# Antibody variants against human RBM26

The target was this segment of human RNA-binding protein 26 (RBM26): TKLELRKVPPELNNISKLNEHFSRFGTLVNLQVAYNGDPEGALIQFATYEEAKKAISSTEAVLNNRFIKVYWHRE

The starting binder was an antibody Fv: VH: QVQLQESGAGLVKPSETLSLTCGVAGGSFSNYYWSWIRQPPGKGLEWIGEIYHSGSTRYNPSLKSRVTISVDTSKSQFSLKLSSVTAADTAVYYCARSPAYSYTDTGWFDYWGQGTLVTVSS VL: DIQMTQSPSILSASVGDRVTITCRASQSILSFLAWYQQKPGKAPTLVIYDASSLESGVPSRFSGTESGTEFTLTISSLQPDDFATYYCQQYTRYPLTFGQGTKLEIK

Backbone model:
């Protein structure tokens, strides 16, 4: 249910911006910016697997930036 | 099979607006990024910006205040306007295509137009 | 912005030589690098994408390698058609940026 973002420009890596984009796919239960000490990283957690799958399968560019990458988070 | 062709005026006066159109033939217009790239005579290449078929744009910050890229999907065309030009804007202007795959970064340019020289001179 | 620095600026070589051209990125770009060939008066043409993948129709004497932020274009046995200017380009972040070029000329 967790997605990891990489290469988020630090000036846009904030809760407001990421919530604006990702809440379209479902209910967010956790959102961490600058994840794991990476100023360009973020963690997005949805309430359900189906919501997370919808988000990672989307062709819509995160924050209008096609170079921001979305991965499944591995514990 | 995809062919790109730049068109527009080759001579522009200082302070005026440079305006070019790229016509795209022989392929899908959708699901690609369409870029403008320029090359001053004897110098290297500079990416100006890009547009997706949806109309979403991204511009080089060095030119952002002066650049407008637009698209007309019904004509398979996209255009460049560069305002307030100076002699520094004299260059060969190319249009180019990048693939748009969602699973990887794809910003290489697989097809280019032949280029058109735009001279800024009084 | 990611700077792409090519070396050498000019390379003189003979037909049959093995030549290498280097491109260094100012920060990590993973494998998201392309190489282009440009002949005078012509548009650039894609040679290599993803650092090492050969574009369709490009002769197998061209190859690309990477180590960290350093990328190398190699032509294993130079042919007359290969004399041109070569550019590297990164596509991992905006703005997209090119190296300043390496002119490969006949000795």
């Amino acid at each position: 249910t967790k997605l990891e973002l990489r290469k988020v420009p630090p000036e846009l890596n904030n809760i407001s911006k990421l919530n604006e984009h990702f809440s379209r796919f479902g209910t967010l239960v956790n959102l961490q910016v600058a994840y794991n000490g990476d100023p360009e990283g973020a963690l997005i957690q949805f309430a359900t697997y189906e919501e997370a799958k919808k988000a990672i399968s989307s062709t819509e560019a995160v924050l209008n930036n096609r170079f921001i990458k979305v991965y499944w988070h591995r514990e | 099979q995809v062919q790109l062709q730049e068109s527009g005026a080759g001579l522009v006066k200082p302070s005026e607006t440079l305006s070019l159109t790229c016509g795209v033939a022989g392929g899908s217009f959708s699901n690609y990024y369409w870029s403008w790239i320029r090359q001053p005579p004897g110098k290297g290449l500079e990416w100006i910006g890009e547009i997706y078929h949806s109309g979403s744009t991204r511009y080089n910050p060095s030119l952002k205040s002066r650049v407008t890229i637009s698209v007309d999907t019904s004509k398979s065309q996209f255009s460049l306007k560069l305002s307030s030009v100076t002699a520094a804007d004299t260059a060969v202007y190319y249009c180019a295509r990048s693939p748009a795959y969602s699973y990887t970064d794809t910003g290489w340019f697989d097809y280019w137009g032949q280029g058109t020289l735009v001279t800024v001179s009084s | 912005d990611i700077q792409m620095t090519q070396s050498p600026s000019i390379l003189s070589a003979s037909v049959g030589d093995r030549v290498t051209i280097t491109c260094r990125a100012s920060q990590s770009i993973l494998s998201f690098l392309a190489w282009y060939q440009q002949k005078p008066g012509k548009a650039p043409t894609l040679v290599i994408y993803d650092a090492s993948s050969l574009e369709s129709g490009v002769p197998s004497r061209f190859s690309g390698t990477e180590s960290g932020t350093e990328f190398t274009l190699t032509i294993s046995s130079l042919q007359p058609d290969d004399f041109a200017t070569y550019y590297c380009q990164q596509y991992t972040r905006y703005p997209l940026t090119f190296g300043q070029g390496t002119k490969l000329e006949i000795k």

The site lay mostly on target loops, taking in K7, E40 and the stretch from N65 to F67, and reached onto a strand at K69. Target R66 rested against heavy-chain Y33 and formed a salt bridge with heavy-chain E50. Its neighbour F67 was met by light-chain Y94 and L96 and by heavy-chain D105, which also paired with target K7 and K69. Light-chain T92 hydrogen-bonded to target K7, and light-chain R93 paired with target E40.

All structures and binding changes here were computed, not measured. Residues are numbered sequentially along each chain, not by an antibody scheme. Each mutant was made from the best design at that point, called the parent.

## Heavy-chain T to E at position 106

Heavy-chain T106, in CDR-H3, only grazed target R66. Our model estimated that glutamate here greatly diminished binding. The mutant could not be placed reliably on the target, so no contacts explain the loss. An acid near an arginine looks attractive, but a longer, charged side chain may have lacked the room or geometry to pair with it.

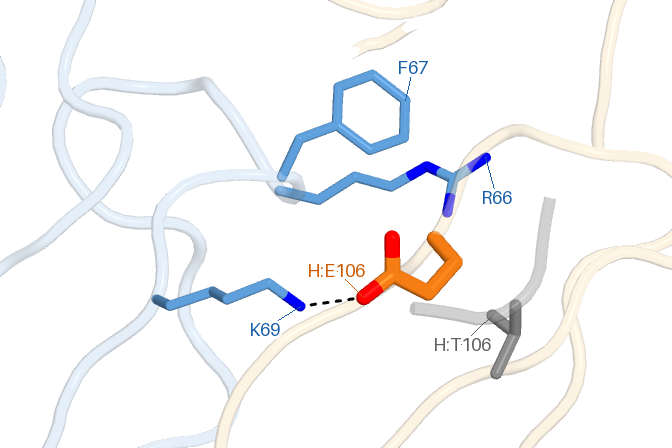
Heavy-chain T to E at position 106, with the old side chain in gray, the new one in orange and target R66, F67 and K69 in blue. Here and below, any dashes link polar atoms that lie close in one sampled model; the text counts only contacts that most of the models share.

## Light-chain Y to G at position 91

Light-chain Y91, in CDR-L3, made glancing contact with target F67. Relative to the parent, the mutation weakened the predicted association, and no dependable binding mode emerged. Glycine removes the ring and loosens the backbone, so the tyrosine may have been supporting the loop beside F67.

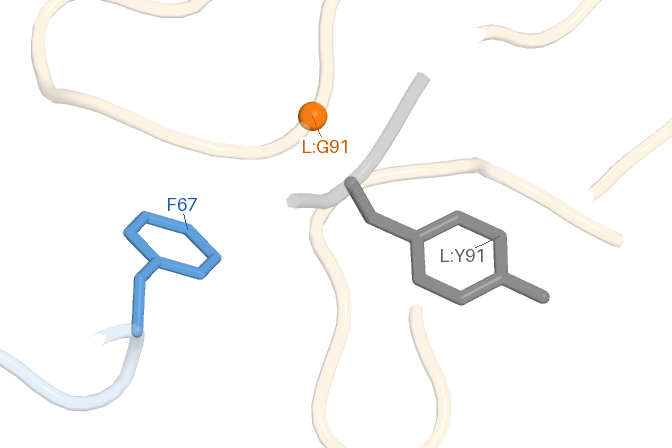
Light-chain Y to G at position 91, with target F67.

## Heavy-chain A to F at position 100

Heavy-chain A100, in CDR-H3, had no consistent contact with the target. The computed verdict on phenylalanine was a greatly improved binder, and this mutant became the parent.

The new ring lay against target T59, A61 and R66, and the Fv shifted its position. Heavy-chain N31 now touched and hydrogen-bonded to target T59, while heavy-chain Y52 bonded to that residue's backbone. Heavy-chain D105 lost its salt bridges to target K7 and K69 and its contact with F67. The ring probably covered surface that alanine could not reach, and the resulting fit apparently outweighed the lost charge pairs.

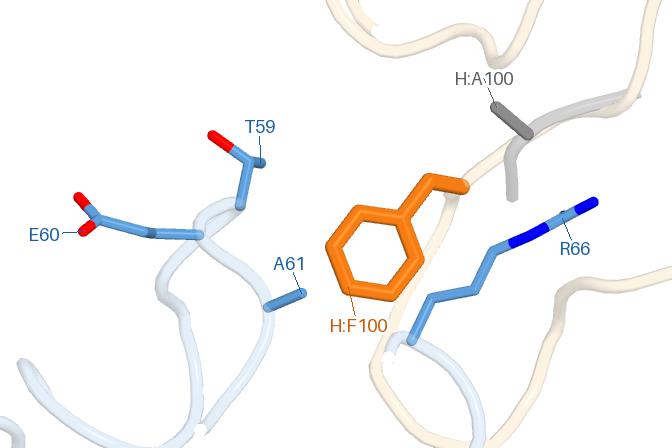
Heavy-chain A to F at position 100, with target T59, E60, A61 and R66.

## Light-chain L to N at position 30 and L to W at position 96

Light-chain L30, in CDR-L1, brushed target K7, and light-chain L96, in CDR-L3, sat against target F67. The model estimated that the pair sharply reduced binding, and it gave no trustworthy complex. Tryptophan may have been too bulky for the space beside F67, though the two mutations were not separated.

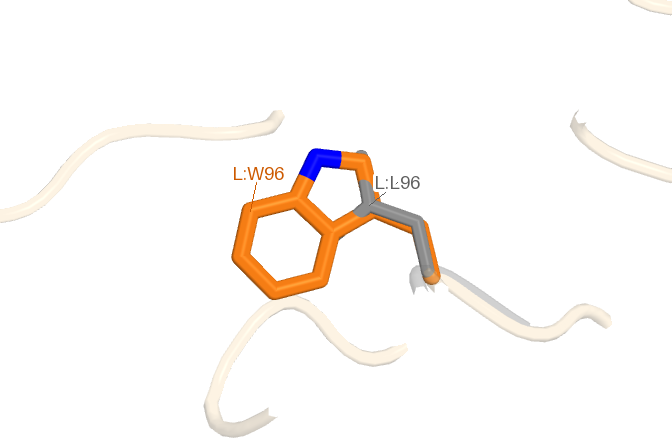
Light-chain L to W at position 96, with the parent superimposed on the mutant's pose.

## Light-chain S to V at position 28 and Y to L at position 94

Light-chain S28 was in marginal contact with target K7, whereas light-chain Y94 lay against target N65 and F67. Compared with the parent, the mutant was predicted to associate far more weakly. Its placement on the target was uncertain. Loss of the tyrosine seems the likelier cause, since leucine offers neither a flat ring nor a hydroxyl, but the valine may have contributed.

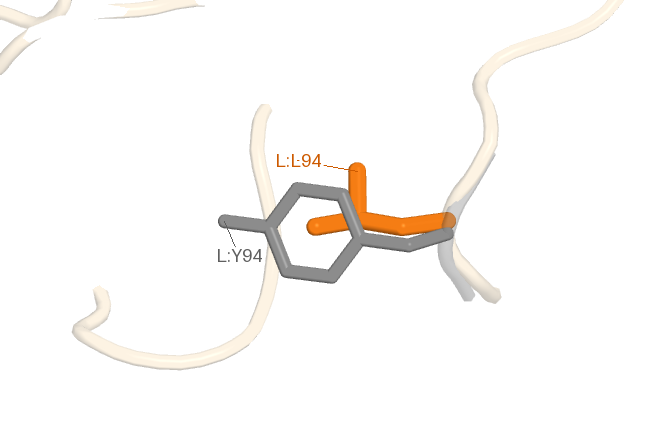
Light-chain Y to L at position 94, with the parent overlaid on the mutant's pose.

## Light-chain L to D at position 30 and T to D at position 92

Both residues lay near target K7, which light-chain L30 skimmed and light-chain T92 held by a hydrogen bond. The prediction came back as an improved binder, and both mutations were carried forward.

Each aspartate formed a salt bridge with K7, and light-chain D92 also nestled against it. A backbone hydrogen bond from heavy-chain Y103 to target K69 was lost. Surrounding the positive lysine with negative charge plausibly explains the gain, although neither aspartate can be credited alone.

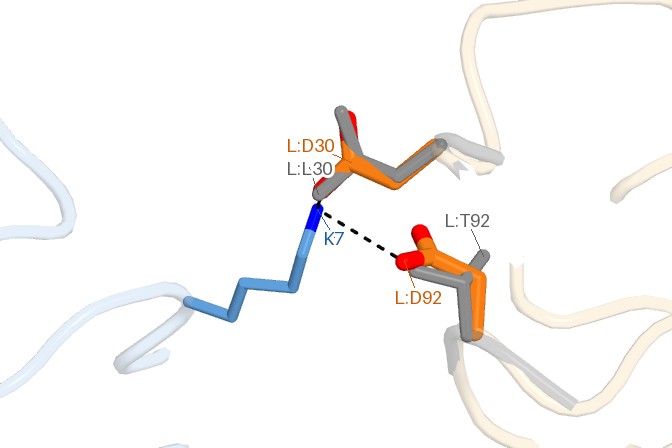
Light-chain L to D at position 30 and T to D at position 92, with target K7.

## Heavy-chain Y to W at position 33 and R to Q at position 58

Heavy-chain Y33, in CDR-H1, leaned on target R66, and heavy-chain R58, in CDR-H2, hydrogen-bonded to the backbone of target N64. Our model estimated that the mutations left binding about the same, so the parent was kept. Tryptophan still lay against R66 and glutamine still bonded to the N64 backbone, suggesting that each could do its predecessor's job.

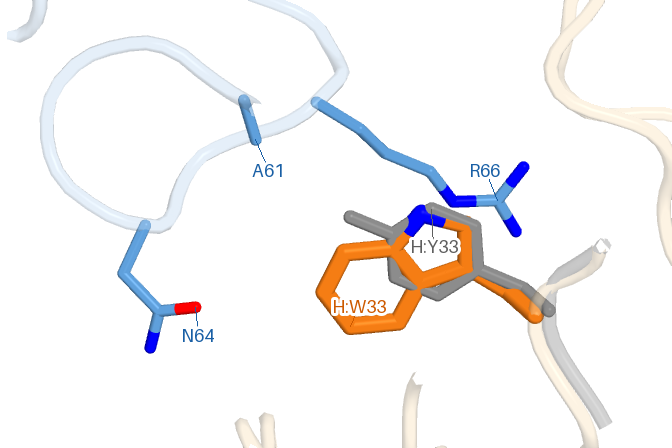
Heavy-chain Y to W at position 33, with target A61, N64 and R66.

## Light-chain D to T at position 92 and Y to W at position 94

Light-chain D92 touched target K7 and formed a salt bridge with it, while light-chain Y94 covered target N65 and F67. Relative to the parent, the modelled association was much weaker, with no well-defined complex to inspect. Reverting to threonine removed a charge partner for K7, but earlier parents had docked with that threonine. The larger ring at position 94 may therefore have fitted poorly as well.

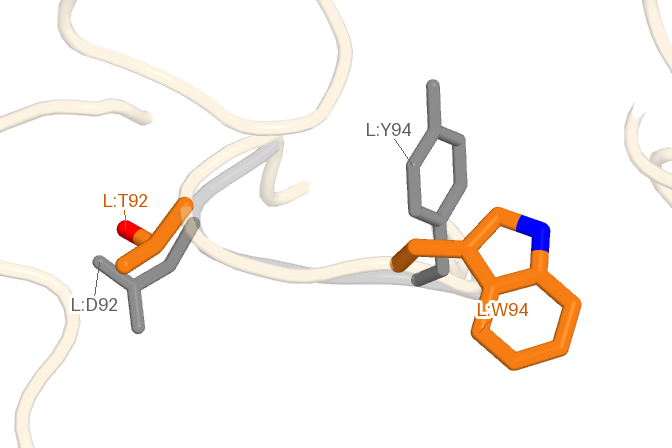
Light-chain D to T at position 92 and Y to W at position 94, with the parent superimposed on the mutant's pose.

## Heavy-chain E to D at position 50 and R to S at position 58

Heavy-chain E50 paired with target R66, and heavy-chain R58 bonded to the backbone of target N64. The computed verdict was a roughly equivalent binder, and the parent stayed.

The shorter acid kept the salt bridge, while serine scarcely reached N64. Heavy-chain S56 picked up a hydrogen bond to N64 instead. Light-chain Y94 left target N65 to touch and hydrogen-bond to R66. These small gains and losses seem to have cancelled.

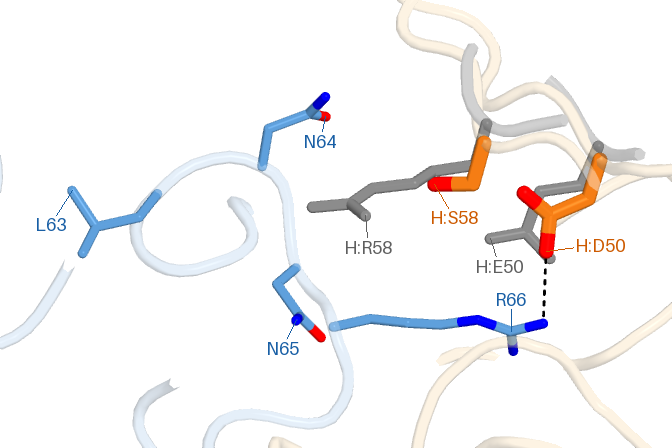
Heavy-chain E to D at position 50 and R to S at position 58, with target L63, N64, N65 and R66.

## Heavy-chain P to Q at position 99

Heavy-chain P99, in CDR-H3, had only slight contact with target R66. By the model's estimate, glutamine cut binding severely, and no reliable pose was found. Proline restricts the backbone, so it may have held the loop in a shape that presented the adjacent heavy-chain F100 to the target.

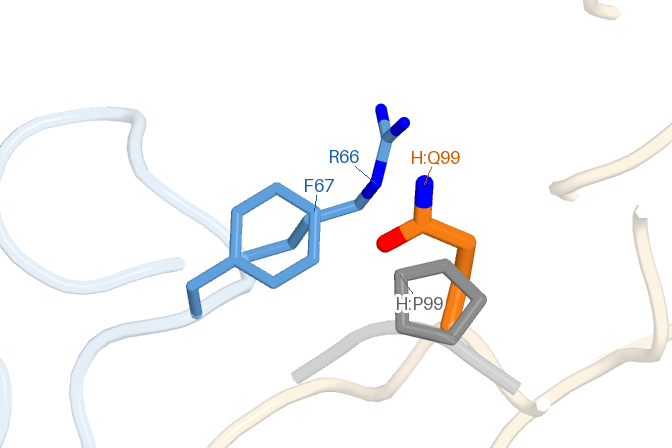
Heavy-chain P to Q at position 99, with target R66 and F67 and the parent overlaid on the mutant's pose.

## Heavy-chain R to N at position 58 and light-chain F to W at position 32

Heavy-chain R58 supplied a hydrogen bond to the backbone of target N64, and light-chain F32, in CDR-L1, rested on target K69. Against the parent, the pair slightly strengthened the predicted association, and this mutant became the new parent.

Asparagine and tryptophan preserved those contacts. Elsewhere, heavy-chain F100 reached target E60, and heavy-chain Y103 regained its backbone hydrogen bond to K69. The small advantage may reflect a better-seated CDR-H3, but it cannot be assigned to either mutation.

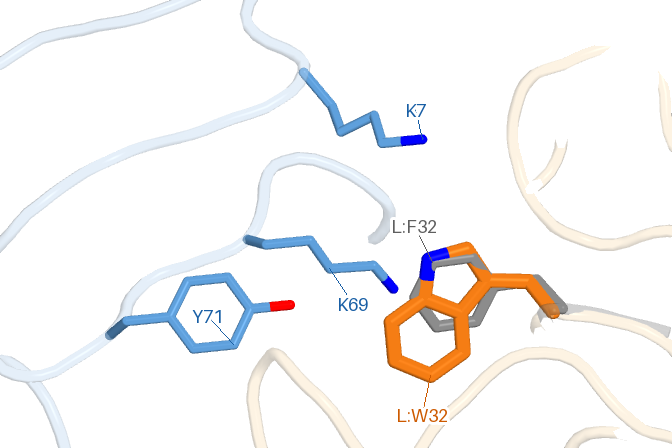
Light-chain F to W at position 32, with target K7, K69 and Y71.

## Light-chain W to E at position 32 and D to Y at position 92

Light-chain W32 lay against target K69, and light-chain D92 held target K7 by close contact and a salt bridge. The predicted result was an impaired binder, so neither mutation was kept.

Glutamate formed salt bridges with both K7 and K69, while tyrosine touched K7 and made a backbone hydrogen bond to it. However, heavy-chain F100 lost target E60 and A61, and heavy-chain Y103 traded its bond to K69 for one to target H21. The new charge pairs apparently could not repay the loss of aromatic packing and of the aspartate.

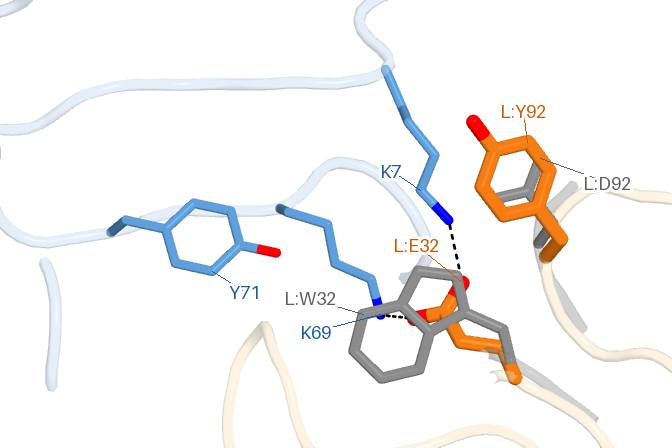
Light-chain W to E at position 32 and D to Y at position 92, with target K7, K69 and Y71.

## Heavy-chain Y to Q at position 33 and G to F at position 107

Heavy-chain Y33 flanked target R66, and heavy-chain G107, in CDR-H3, lightly touched target R66 and F67. Our model estimated a large drop in binding and could not settle on a complex. Glutamine removed the aromatic face that tyrosine and tryptophan had both offered R66, and phenylalanine may have crowded or distorted the loop. Either could have been responsible.

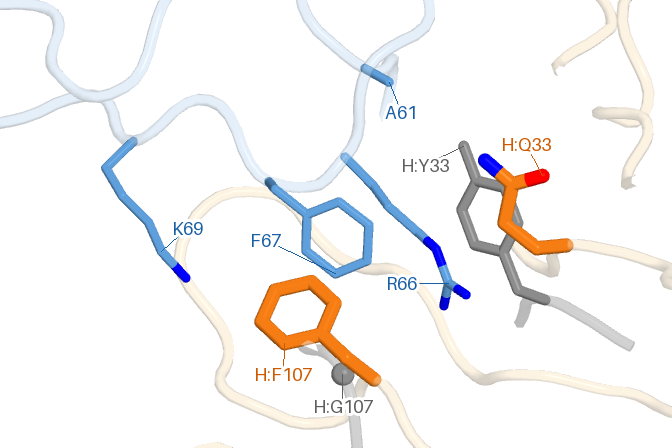
Heavy-chain Y to Q at position 33 and G to F at position 107, with target A61, R66, F67 and K69.

## Light-chain L to F at position 96

Light-chain L96 made a hydrophobic contact with target F67. Relative to the parent, phenylalanine weakened the computed association and was not retained.

The ring still met F67. Heavy-chain T106 no longer lay against target R66, although heavy-chain P99 gained a backbone hydrogen bond to that arginine and heavy-chain Y103 bonded to target H21. These exchanges do not clearly explain the loss. Extra bulk may have disturbed the local fit, which would agree with the earlier mutant carrying tryptophan here.

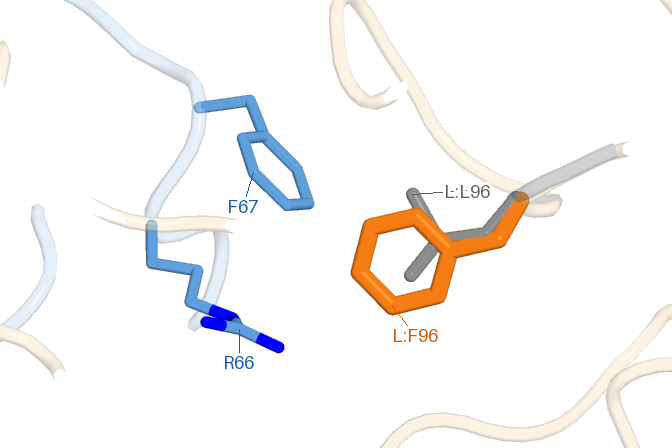
Light-chain L to F at position 96, with target R66 and F67.

## The highest-ranked design

The best design of the series was: VH: QVQLQESGAGLVKPSETLSLTCGVAGGSFSNYYWSWIRQPPGKGLEWIGEIYHSGSTNYNPSLKSRVTISVDTSKSQFSLKLSSVTAADTAVYYCARSPFYSYTDTGWFDYWGQGTLVTVSS VL: DIQMTQSPSILSASVGDRVTITCRASQSIDSWLAWYQQKPGKAPTLVIYDASSLESGVPSRFSGTESGTEFTLTISSLQPDDFATYYCQQYDRYPLTFGQGTKLEIK

It differed from the start by heavy-chain N58 and F100 and light-chain D30, W32 and D92. It was predicted to bind far better than the starting Fv, with a confidently modelled interface.

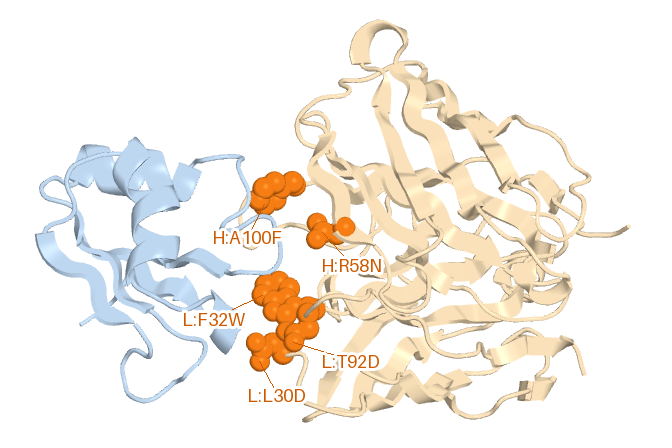
The final complex, with the target in pale blue, the binder in pale orange and side chains that differ from the start as orange spheres.

## What this target wants from a binder

The predictions favor aromatic cover for the target loop around T59 to A61. Phenylalanine at heavy-chain 100 gave the only large gain. Heavy-chain Y103 spread over the same region and on to target I56, V62 and V70, though it was never varied.

Around target R66, they favor a ring at heavy-chain 33 (Y or W) and an acid at heavy-chain 50 (E or D). Around target F67, they favor keeping light-chain Y91, Y94 and L96. The target's lysines seem to want different partners: aspartates at light-chain 30 and 92 for K7, and an aromatic at light-chain 32 for K69. Heavy-chain 58 tolerated several polar side chains. Many of these preferences rest on paired mutations, so they are less certain than the single-mutant results.

The predictions argue against extra bulk at light-chain 96, glutamate at heavy-chain 106, and disturbing heavy-chain P99 or, less certainly, G107. Residues with little direct contact could still be costly to replace, and added salt bridges did not guarantee better predicted binding when packing was lost with them.